# An antibody Fv against ribosomal protein eL18

This site on the large ribosomal subunit protein eL18 of Sulfolobus acidocaldarius mixes charged side chains, exposed backbone and scattered hydrocarbon. Water already serves its polar groups well, so an antibody has to compensate for whatever solvation it strips away.

Target sequence: MSRGSTNIMLRKLITSLKKQDKAIWVRVAEELEAPRRKRAYINIYKINRYSKANDIIVVPGKVLGVGNLDHPVTVVALSFSKPAKEKILRSGGKVMSLYKAIQELNDFKGKTVRLMKQ

Starting Fv: VH: EVQLLESGGGLVQPGGSLRLSCAASGFTSSSLSMSWVRQAPGKGLEWVSSIYGKKGDIYYADSVKGRFTISRDNSKNTLYLQMNSLRAEDTAVYYCAREYYNEDRGLALEIVWGQGTTVTVSS VL: QAVLTQPASLSASPGASASLTCTLRSGINVDLEWIYWYQQKPGSPPQYLLRYYSDSIKQQGSGVPSRFSGSKDASANAGILLISGLQSEDEADYYCMIRDGSSEVFGGGTKLTVL

Predicted starting complex, target first:
Amino acid sequence: MSRGSTNIMLRKLITSLKKQDKAIWVRVAEELEAPRRKRAYINIYKINRYSKANDIIVVPGKVLGVGNLDHPVTVVALSFSKPAKEKILRSGGKVMSLYKAIQELNDFKGKTVRLMKQ
Amino acid sequence: EVQLLESGGGLVQPGGSLRLSCAASGFTSSSLSMSWVRQAPGKGLEWVSSIYGKKGDIYYADSVKGRFTISRDNSKNTLYLQMNSLRAEDTAVYYCAREYYNEDRGLALEIVWGQGTTVTVSS
Amino acid sequence: QAVLTQPASLSASPGASASLTCTLRSGINVDLEWIYWYQQKPGSPPQYLLRYYSDSIKQQGSGVPSRFSGSKDASANAGILLISGLQSEDEADYYCMIRDGSSEVFGGGTKLTVL
Repeated sequence: MSRGSTNIMLRKLITSLKKQDKAIWVRVAEELEAPRRKRAYINIYKINRYSKANDIIVVPGKVLGVGNLDHPVTVVALSFSKPAKEKILRSGGKVMSLYKAIQELNDFKGKTVRLMKQ
Repeated sequence: EVQLLESGGGLVQPGGSLRLSCAASGFTSSSLSMSWVRQAPGKGLEWVSSIYGKKGDIYYADSVKGRFTISRDNSKNTLYLQMNSLRAEDTAVYYCAREYYNEDRGLALEIVWGQGTTVTVSS
Repeated sequence: QAVLTQPASLSASPGASASLTCTLRSGINVDLEWIYWYQQKPGSPPQYLLRYYSDSIKQQGSGVPSRFSGSKDASANAGILLISGLQSEDEADYYCMIRDGSSEVFGGGTKLTVL
């Protein structure tokens, strides 16, 4: 994917998230506006430590594969490393990119979504 | 291989209490979940309660909240269900189930069920 | 509205295939769910058969014959358990299950008869 295409998609995502009624999505948009070097990079062990089973967690950045997950979690993020995606799914959890989430926001109506950035 | 055995079922009057136990045998392993599932006579399966992971996050079905308490003793490899304020509709076979990774099989998921213990709530 | 709907009964001939459906209610997207399948024979506890997320992300229960397989029908919002090469021992009740929030939810079960 070229840099120009990635930048355009991210800007559209941010704009769409800012239009949402629920504050969590607006907060995610604000986190995504940060310089790339300051975006969230969250490893599996932190998700395991700080999430409860069946939580819905939004990471405004990338999820990395270090550590293990001993309970199911739904994770929504900008991107996932291959090991991270595999570990989340193997534990019975679910993965979704923010790019896909913005297309299917109805799936989150009436549900509690928590932000994890560090 | 893990095998599960429930005990503690019996006949009890409405409003009474019972404590179910589920002892695991075989090798000890880390579990993703430990659960109670019940089945009323001639009916389908109904989830009752689960404990997840090392932190032990606990969830209950709405039909049992405030009356039942799930717990475990990892040193005895045993899961418990304390049932209070029992009602006729709690009459069922109670199964325990355990979900765990089998690291010797590439982290394949194993889900094992016990044989069940019968609870009858009747005057 | 039931969270999961299964037909109460299904009949099929020995050697044929049976397709057991588990339809999710509106508001739950089957594409985003793990679908778990269990078999229960009369007088016995349930036994885990398999779980299915996608063709590349699935897991067969230990000792479960390969003639049992999972799939999904996105247009029907349903999980599917396919049993091919039906044998008389496949006559049983079959349950699907999903995690819906903090709950585990079973379907009502399908009694499969092999005639």

All structures and binding outcomes here are computed predictions, not measurements. Numbering is sequential along each chain, with no antibody scheme applied, and binder residues are labelled heavy or light. Each round makes one or two swaps in the reference, the best design so far, and is compared with it.

## Heavy CDR2 and the CDR3 loops

Round 1 puts arginine in place of heavy Lys54, whose backbone hydrogen-bonds to target Asp70, and glycine in place of heavy Leu107, which rests against target Arg90. No appreciable change in binding is predicted. The backbone bond survives and glycine only grazes Arg90, while light Asn29 and Leu32 pick up target Glu104. Gains may offset losses, and neither swap is kept.

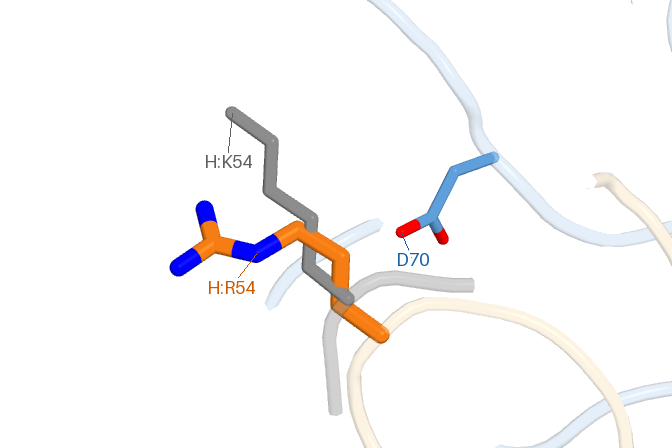
Arginine in place of heavy Lys54 beside target Asp70, with the old side chain gray, the new one orange and the target blue. Here and below, any dashes link polar atoms that lie close in one sampled model; the discussion ignores those that don't recur across predictions.

Round 2 tries asparagine in place of light Ser102, which brushes target Asn54. The modelled interface is far less stable, and the swap is dropped. No reliable pose emerges, which so faint an original contact does not explain.

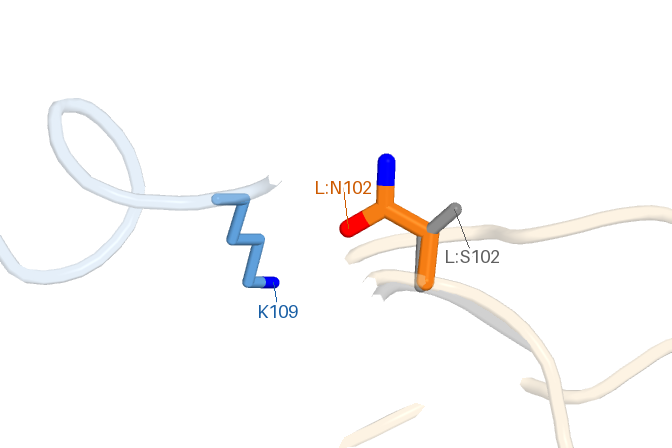
Asparagine in place of light Ser102, with target Lys109 and the old binder overlaid on the new pose.

Round 3 places methionine at heavy Tyr101, which lies against target Arg90 and hydrogen-bonds to the backbone of target Ser91. The model expects binding to rise, and this becomes the reference. Methionine keeps the Arg90 contact, although the hydrogen bond and the packing by heavy Leu107 disappear. A flexible nonpolar chain may fit arginine's hydrocarbon stem better than a rigid ring does.

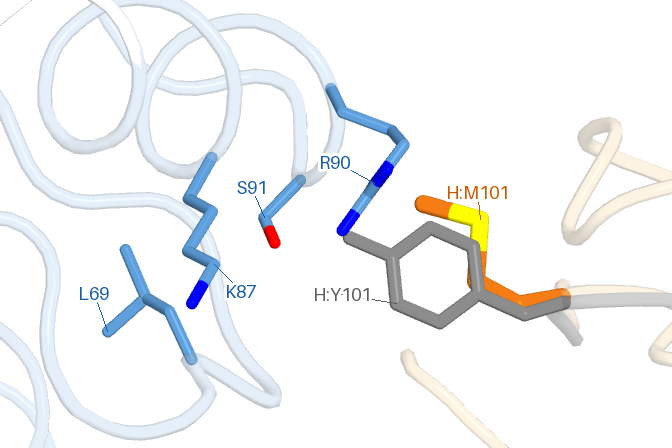
Methionine in place of heavy Tyr101, among target Leu69, Lys87, Arg90 and Ser91.

## The CDR1 loops and their neighbours

Round 4 tries arginine in place of heavy Ser30, which has no consistent partner. The predicted change in binding is negligible, so serine stays. Arginine hydrogen-bonds to target Asn68, and the backbone of light Arg99 to target Lys94. These bonds may do little more than replace bonds to water.

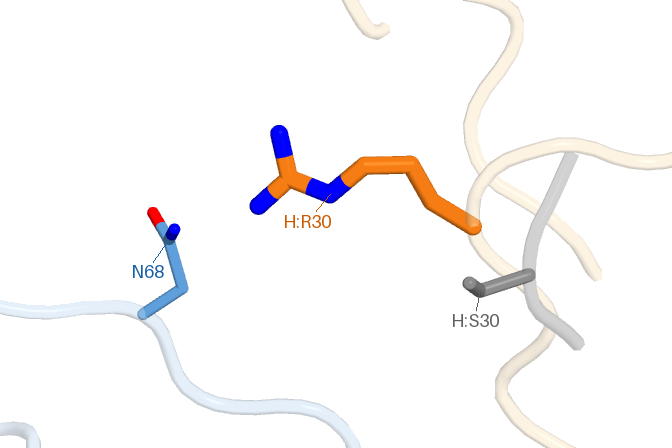
Arginine in place of heavy Ser30, beside target Asn68.

Round 5 puts methionine in place of light Glu33, the salt-bridge partner of target Lys94. The interface is predicted to be far less stable, and glutamate stays. The model cannot place the Fv with confidence, suggesting that the charge pair helps fix its position.

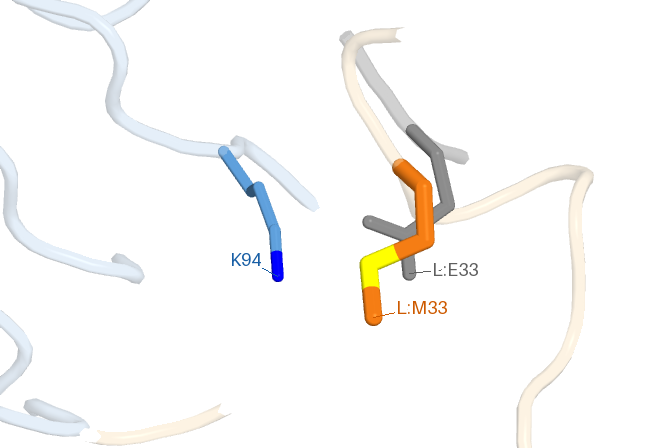
Methionine in place of light Glu33, with target Lys94.

Round 6 combines threonine in place of heavy Ser31 with asparagine in place of light Ser102. The serines skim target Asp70 and Asn54, respectively. Binding is expected to rise slightly, and both swaps enter the reference. Those contacts remain faint, the asparagine also brushes target Ala53, and heavy Leu107 returns to target Arg90. The same asparagine fares badly in round 2, so its effect seems to depend on context, here heavy Thr31 and Met101. Neither swap can be credited alone.

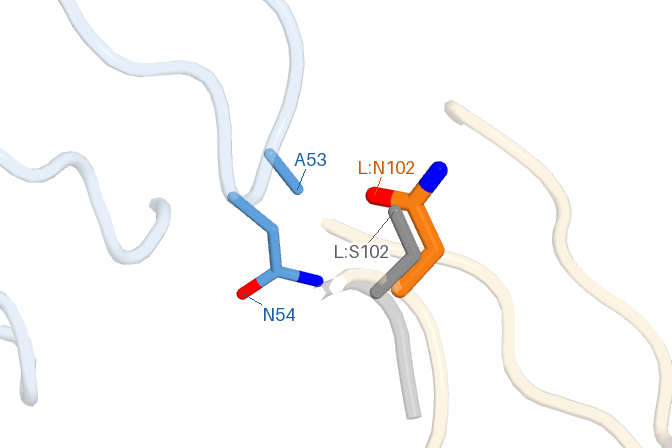
Asparagine in place of light Ser102, near target Ala53 and Asn54.

Round 7 puts glutamine in place of light Leu32, which leans on target Met96, and valine in place of light Trp34, which covers target Leu89 and Gly92 and bonds to the Gly93 backbone. The predicted change in binding is a large decrease, and both are discarded. The Fv sits differently, with valine against target Asp70 and His71 and glutamine grazing target Lys52 and Ala53. Losing the indole's broad face and hydrogen-bond donor is a likely cause, though the pairing prevents isolating it.

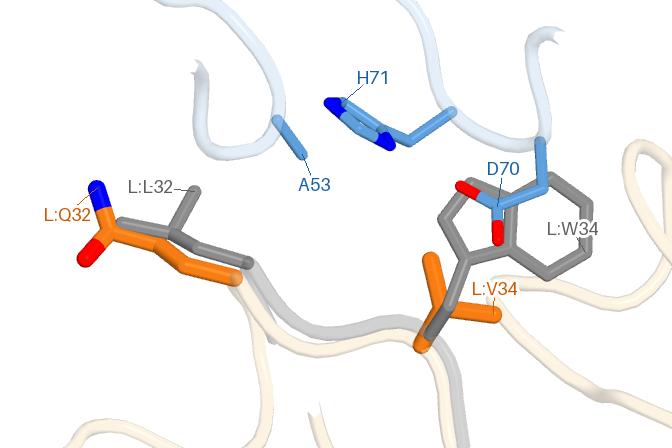
Valine in place of light Trp34 and glutamine in place of light Leu32, with target Ala53, Asp70 and His71 and the old binder overlaid on the new pose.

Round 8 pairs serine in place of heavy Lys55 with valine in place of light Arg99. The lysine hydrogen-bonds to the backbone of target Asn48, Arg49 and Ser51, and the arginine rests on target Pro72. The computed interface is far less stable, so the reference stands. No dependable pose is found. Serine is probably too short to reach the carbonyls that lysine's ammonium group serves, but either swap could be responsible.

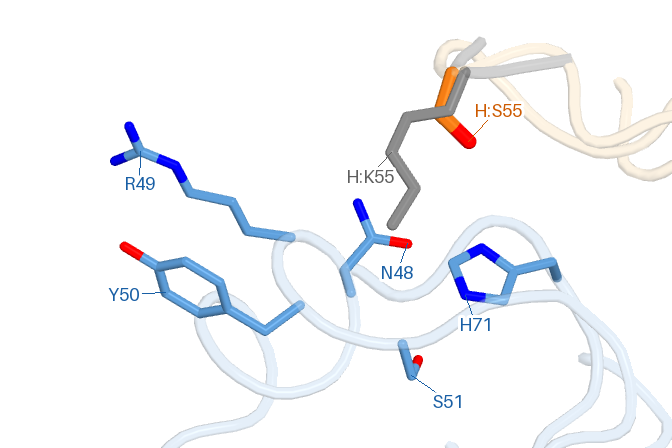
Serine in place of heavy Lys55, with target Asn48, Arg49, Tyr50, Ser51 and His71.

Round 9 tries asparagine in place of light Leu32, the contact with target Met96. The model expects binding to rise, and the swap is carried forward. Asparagine hydrogen-bonds to target Lys100 and Glu104. An amide both accepts and donates, which plausibly suits these opposite charges, a helical turn apart, better than leucine can.

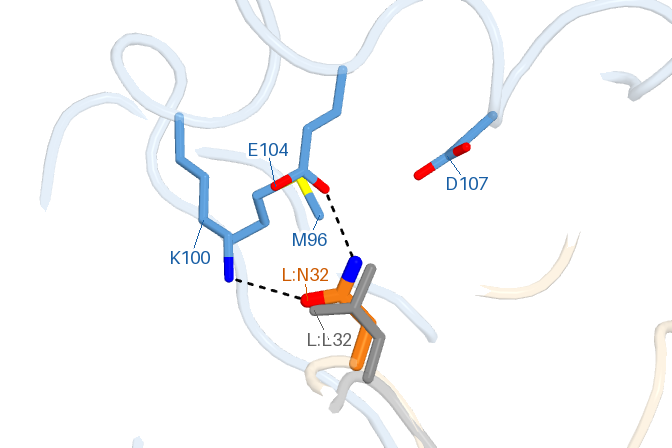
Asparagine in place of light Leu32, among target Met96, Lys100, Glu104 and Asp107.

## Around target Leu89 and Arg90

Round 10 puts valine in place of heavy Leu109, which makes no lasting target contact. The computed change in binding is a slight increase, and valine joins the reference. It only just reaches target Arg90, too little to explain much; the smaller, branched side chain may help the loop settle.

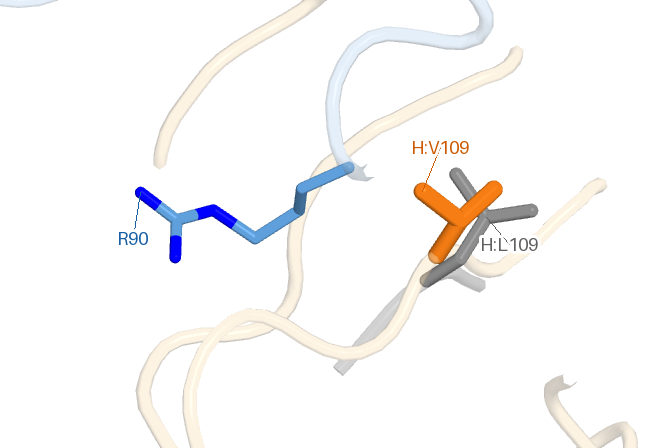
Valine in place of heavy Leu109, near target Arg90.

Round 11 tries serine in place of light Ile57, which sits against target Leu89. The modelled interface is plausibly as stable as before, and isoleucine stays. Serine scarcely meets Leu89, heavy Val109 closes on target Arg90, and heavy Lys55 loses its bond to target Asn48. Light Trp34 and Tyr53 may already cover Leu89 adequately.

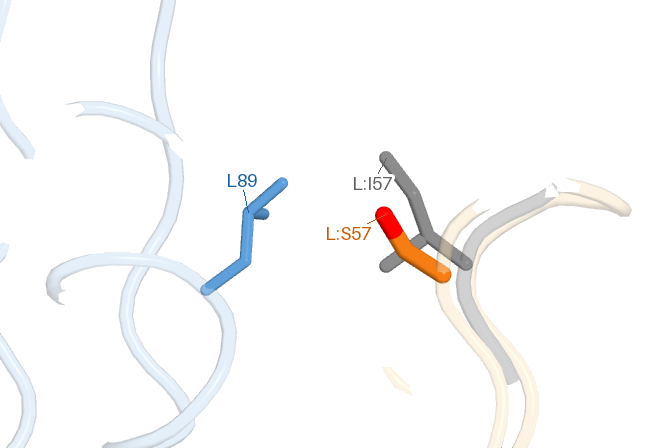
Serine in place of light Ile57, beside target Leu89.

Round 12 puts isoleucine in place of heavy Met101, which lies along target Arg90. The model expects binding to hold, so methionine remains. Isoleucine and heavy Val109 both press against Arg90, while light Trp34 loses its bond to the target Leu89 backbone. Either aliphatic shape appears to serve here.

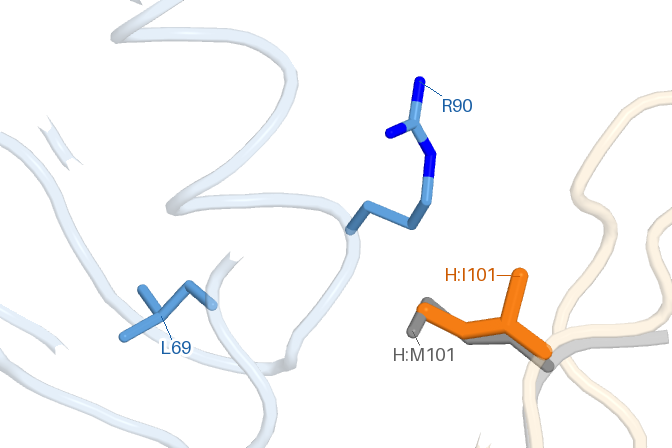
Isoleucine in place of heavy Met101, with target Leu69 and Arg90.

## Light CDR1

Round 13 tries phenylalanine in place of light Glu33, still paired with target Lys94. A large decrease in binding is predicted, and the swap is dropped. The ring lies against the lysine but cannot form a salt bridge. Other contacts form, while heavy Leu107 leaves target Arg90 and light Arg99 leaves target Pro72. Together with round 5, this suggests that nonpolar contact cannot replace the negative charge.

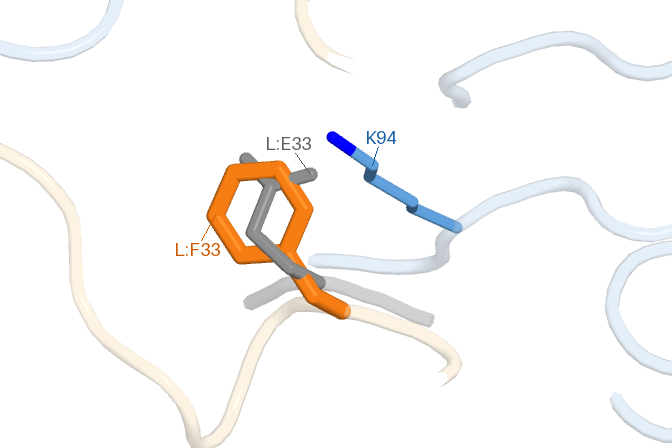
Phenylalanine in place of light Glu33, beside target Lys94.

Round 14 puts serine in place of light Asn29, which grazes target Glu104. The interface is predicted to be about as stable as before, leaving the reference unchanged. Serine skims target Asp107 instead, and light Asn32 loses its bond to target Lys100. The position looks peripheral, and that bond may be dispensable.

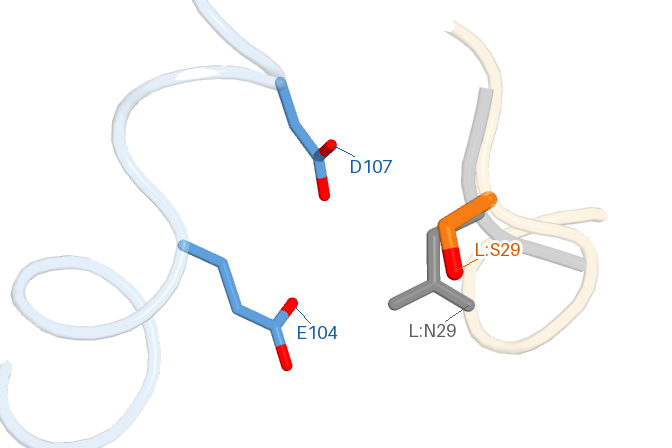
Serine in place of light Asn29, near target Glu104 and Asp107.

## The target loops at Ala53 and Asp70

Round 15 tries tryptophan in place of heavy Asp57, which touches target Lys52 and bonds to the Ala53 backbone. Binding is expected to hold, and aspartate stays. The indole spreads over target Ser51, Lys52, Ala53 and His71, but the hydrogen bond goes. Heavy Lys55 also loses its bonds to target Asn48 and Ser51, and heavy Tyr59 its packing against Ala53. The added surface probably just repays these losses.

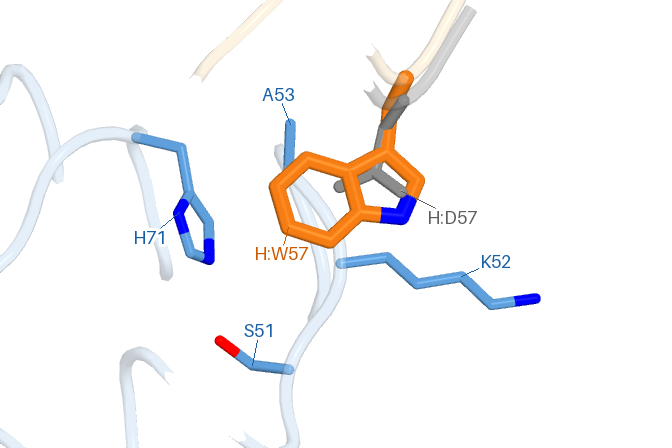
Tryptophan in place of heavy Asp57, with target Ser51, Lys52, Ala53 and His71.

Round 16 puts threonine in place of heavy Lys54, which holds target Asp70 through its backbone. The predicted change in binding is probably a decrease, so lysine stays. Threonine keeps that bond and adds another to Asp70, and light Asn29 and Arg99 gain bonds too, so the contacts do not explain the result. Since arginine is tolerated in round 1, a positive charge near Asp70 may help.

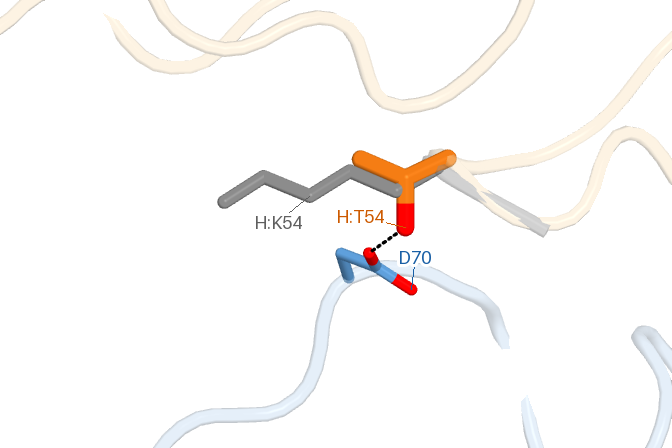
Threonine in place of heavy Lys54, beside target Asp70.

Round 17 tries glutamine in place of light Asn102, which brushes target Ala53 and Asn54. The modelled interface is plausibly as stable as before, and asparagine remains. Glutamine makes the same faint contacts, while heavy Asp57 settles against Ala53 and light Asn29 bonds to target Glu104. The extra length seems to offer little.

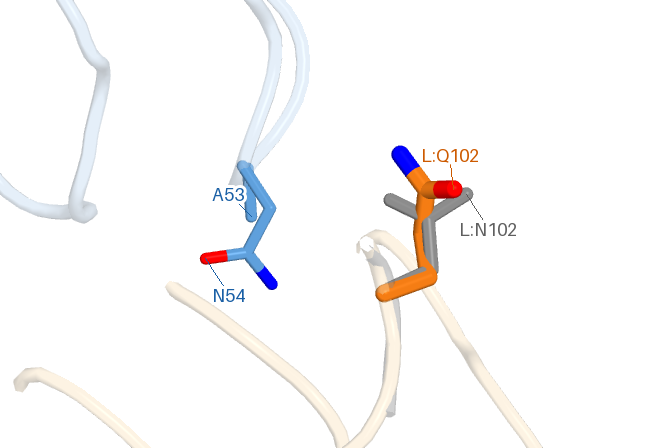
Glutamine in place of light Asn102, near target Ala53 and Asn54.

## The whole interface

The best design is the reference set in round 10, carrying heavy Thr31, Met101 and Val109 with light Asn32 and Asn102. It is predicted to bind far better than the start, and its interface is modelled with confidence.

Final Fv: VH: EVQLLESGGGLVQPGGSLRLSCAASGFTSSTLSMSWVRQAPGKGLEWVSSIYGKKGDIYYADSVKGRFTISRDNSKNTLYLQMNSLRAEDTAVYYCAREYMNEDRGLAVEIVWGQGTTVTVSS VL: QAVLTQPASLSASPGASASLTCTLRSGINVDNEWIYWYQQKPGSPPQYLLRYYSDSIKQQGSGVPSRFSGSKDASANAGILLISGLQSEDEADYYCMIRDGNSEVFGGGTKLTVL

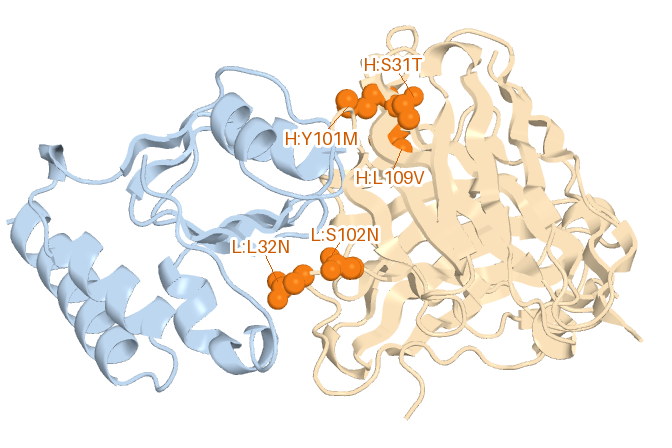
The final complex, with the target pale blue, the binder pale orange and side chains that differ from the start as orange spheres.

The predictions favor a negative charge at light 33 facing target Lys94, a short amide at light 32 for target Lys100 and Glu104, and methionine or isoleucine at heavy 101 against target Arg90. Valine at heavy 109 helps slightly. On the weaker evidence of paired swaps, they favor keeping light Trp34 over target Leu89 and Gly92, heavy Lys55 at the target backbone around Arg49, and light Arg99 on target Pro72. A basic residue is tentatively preferred at heavy 54.

Heavy 30 and 57 and light 29 and 57 tolerate the swaps tried, whereas light 102 depends on context. The predictions argue against trading the salt bridge for hydrophobic contact, and against assuming that an extra hydrogen bond or a larger ring will improve binding.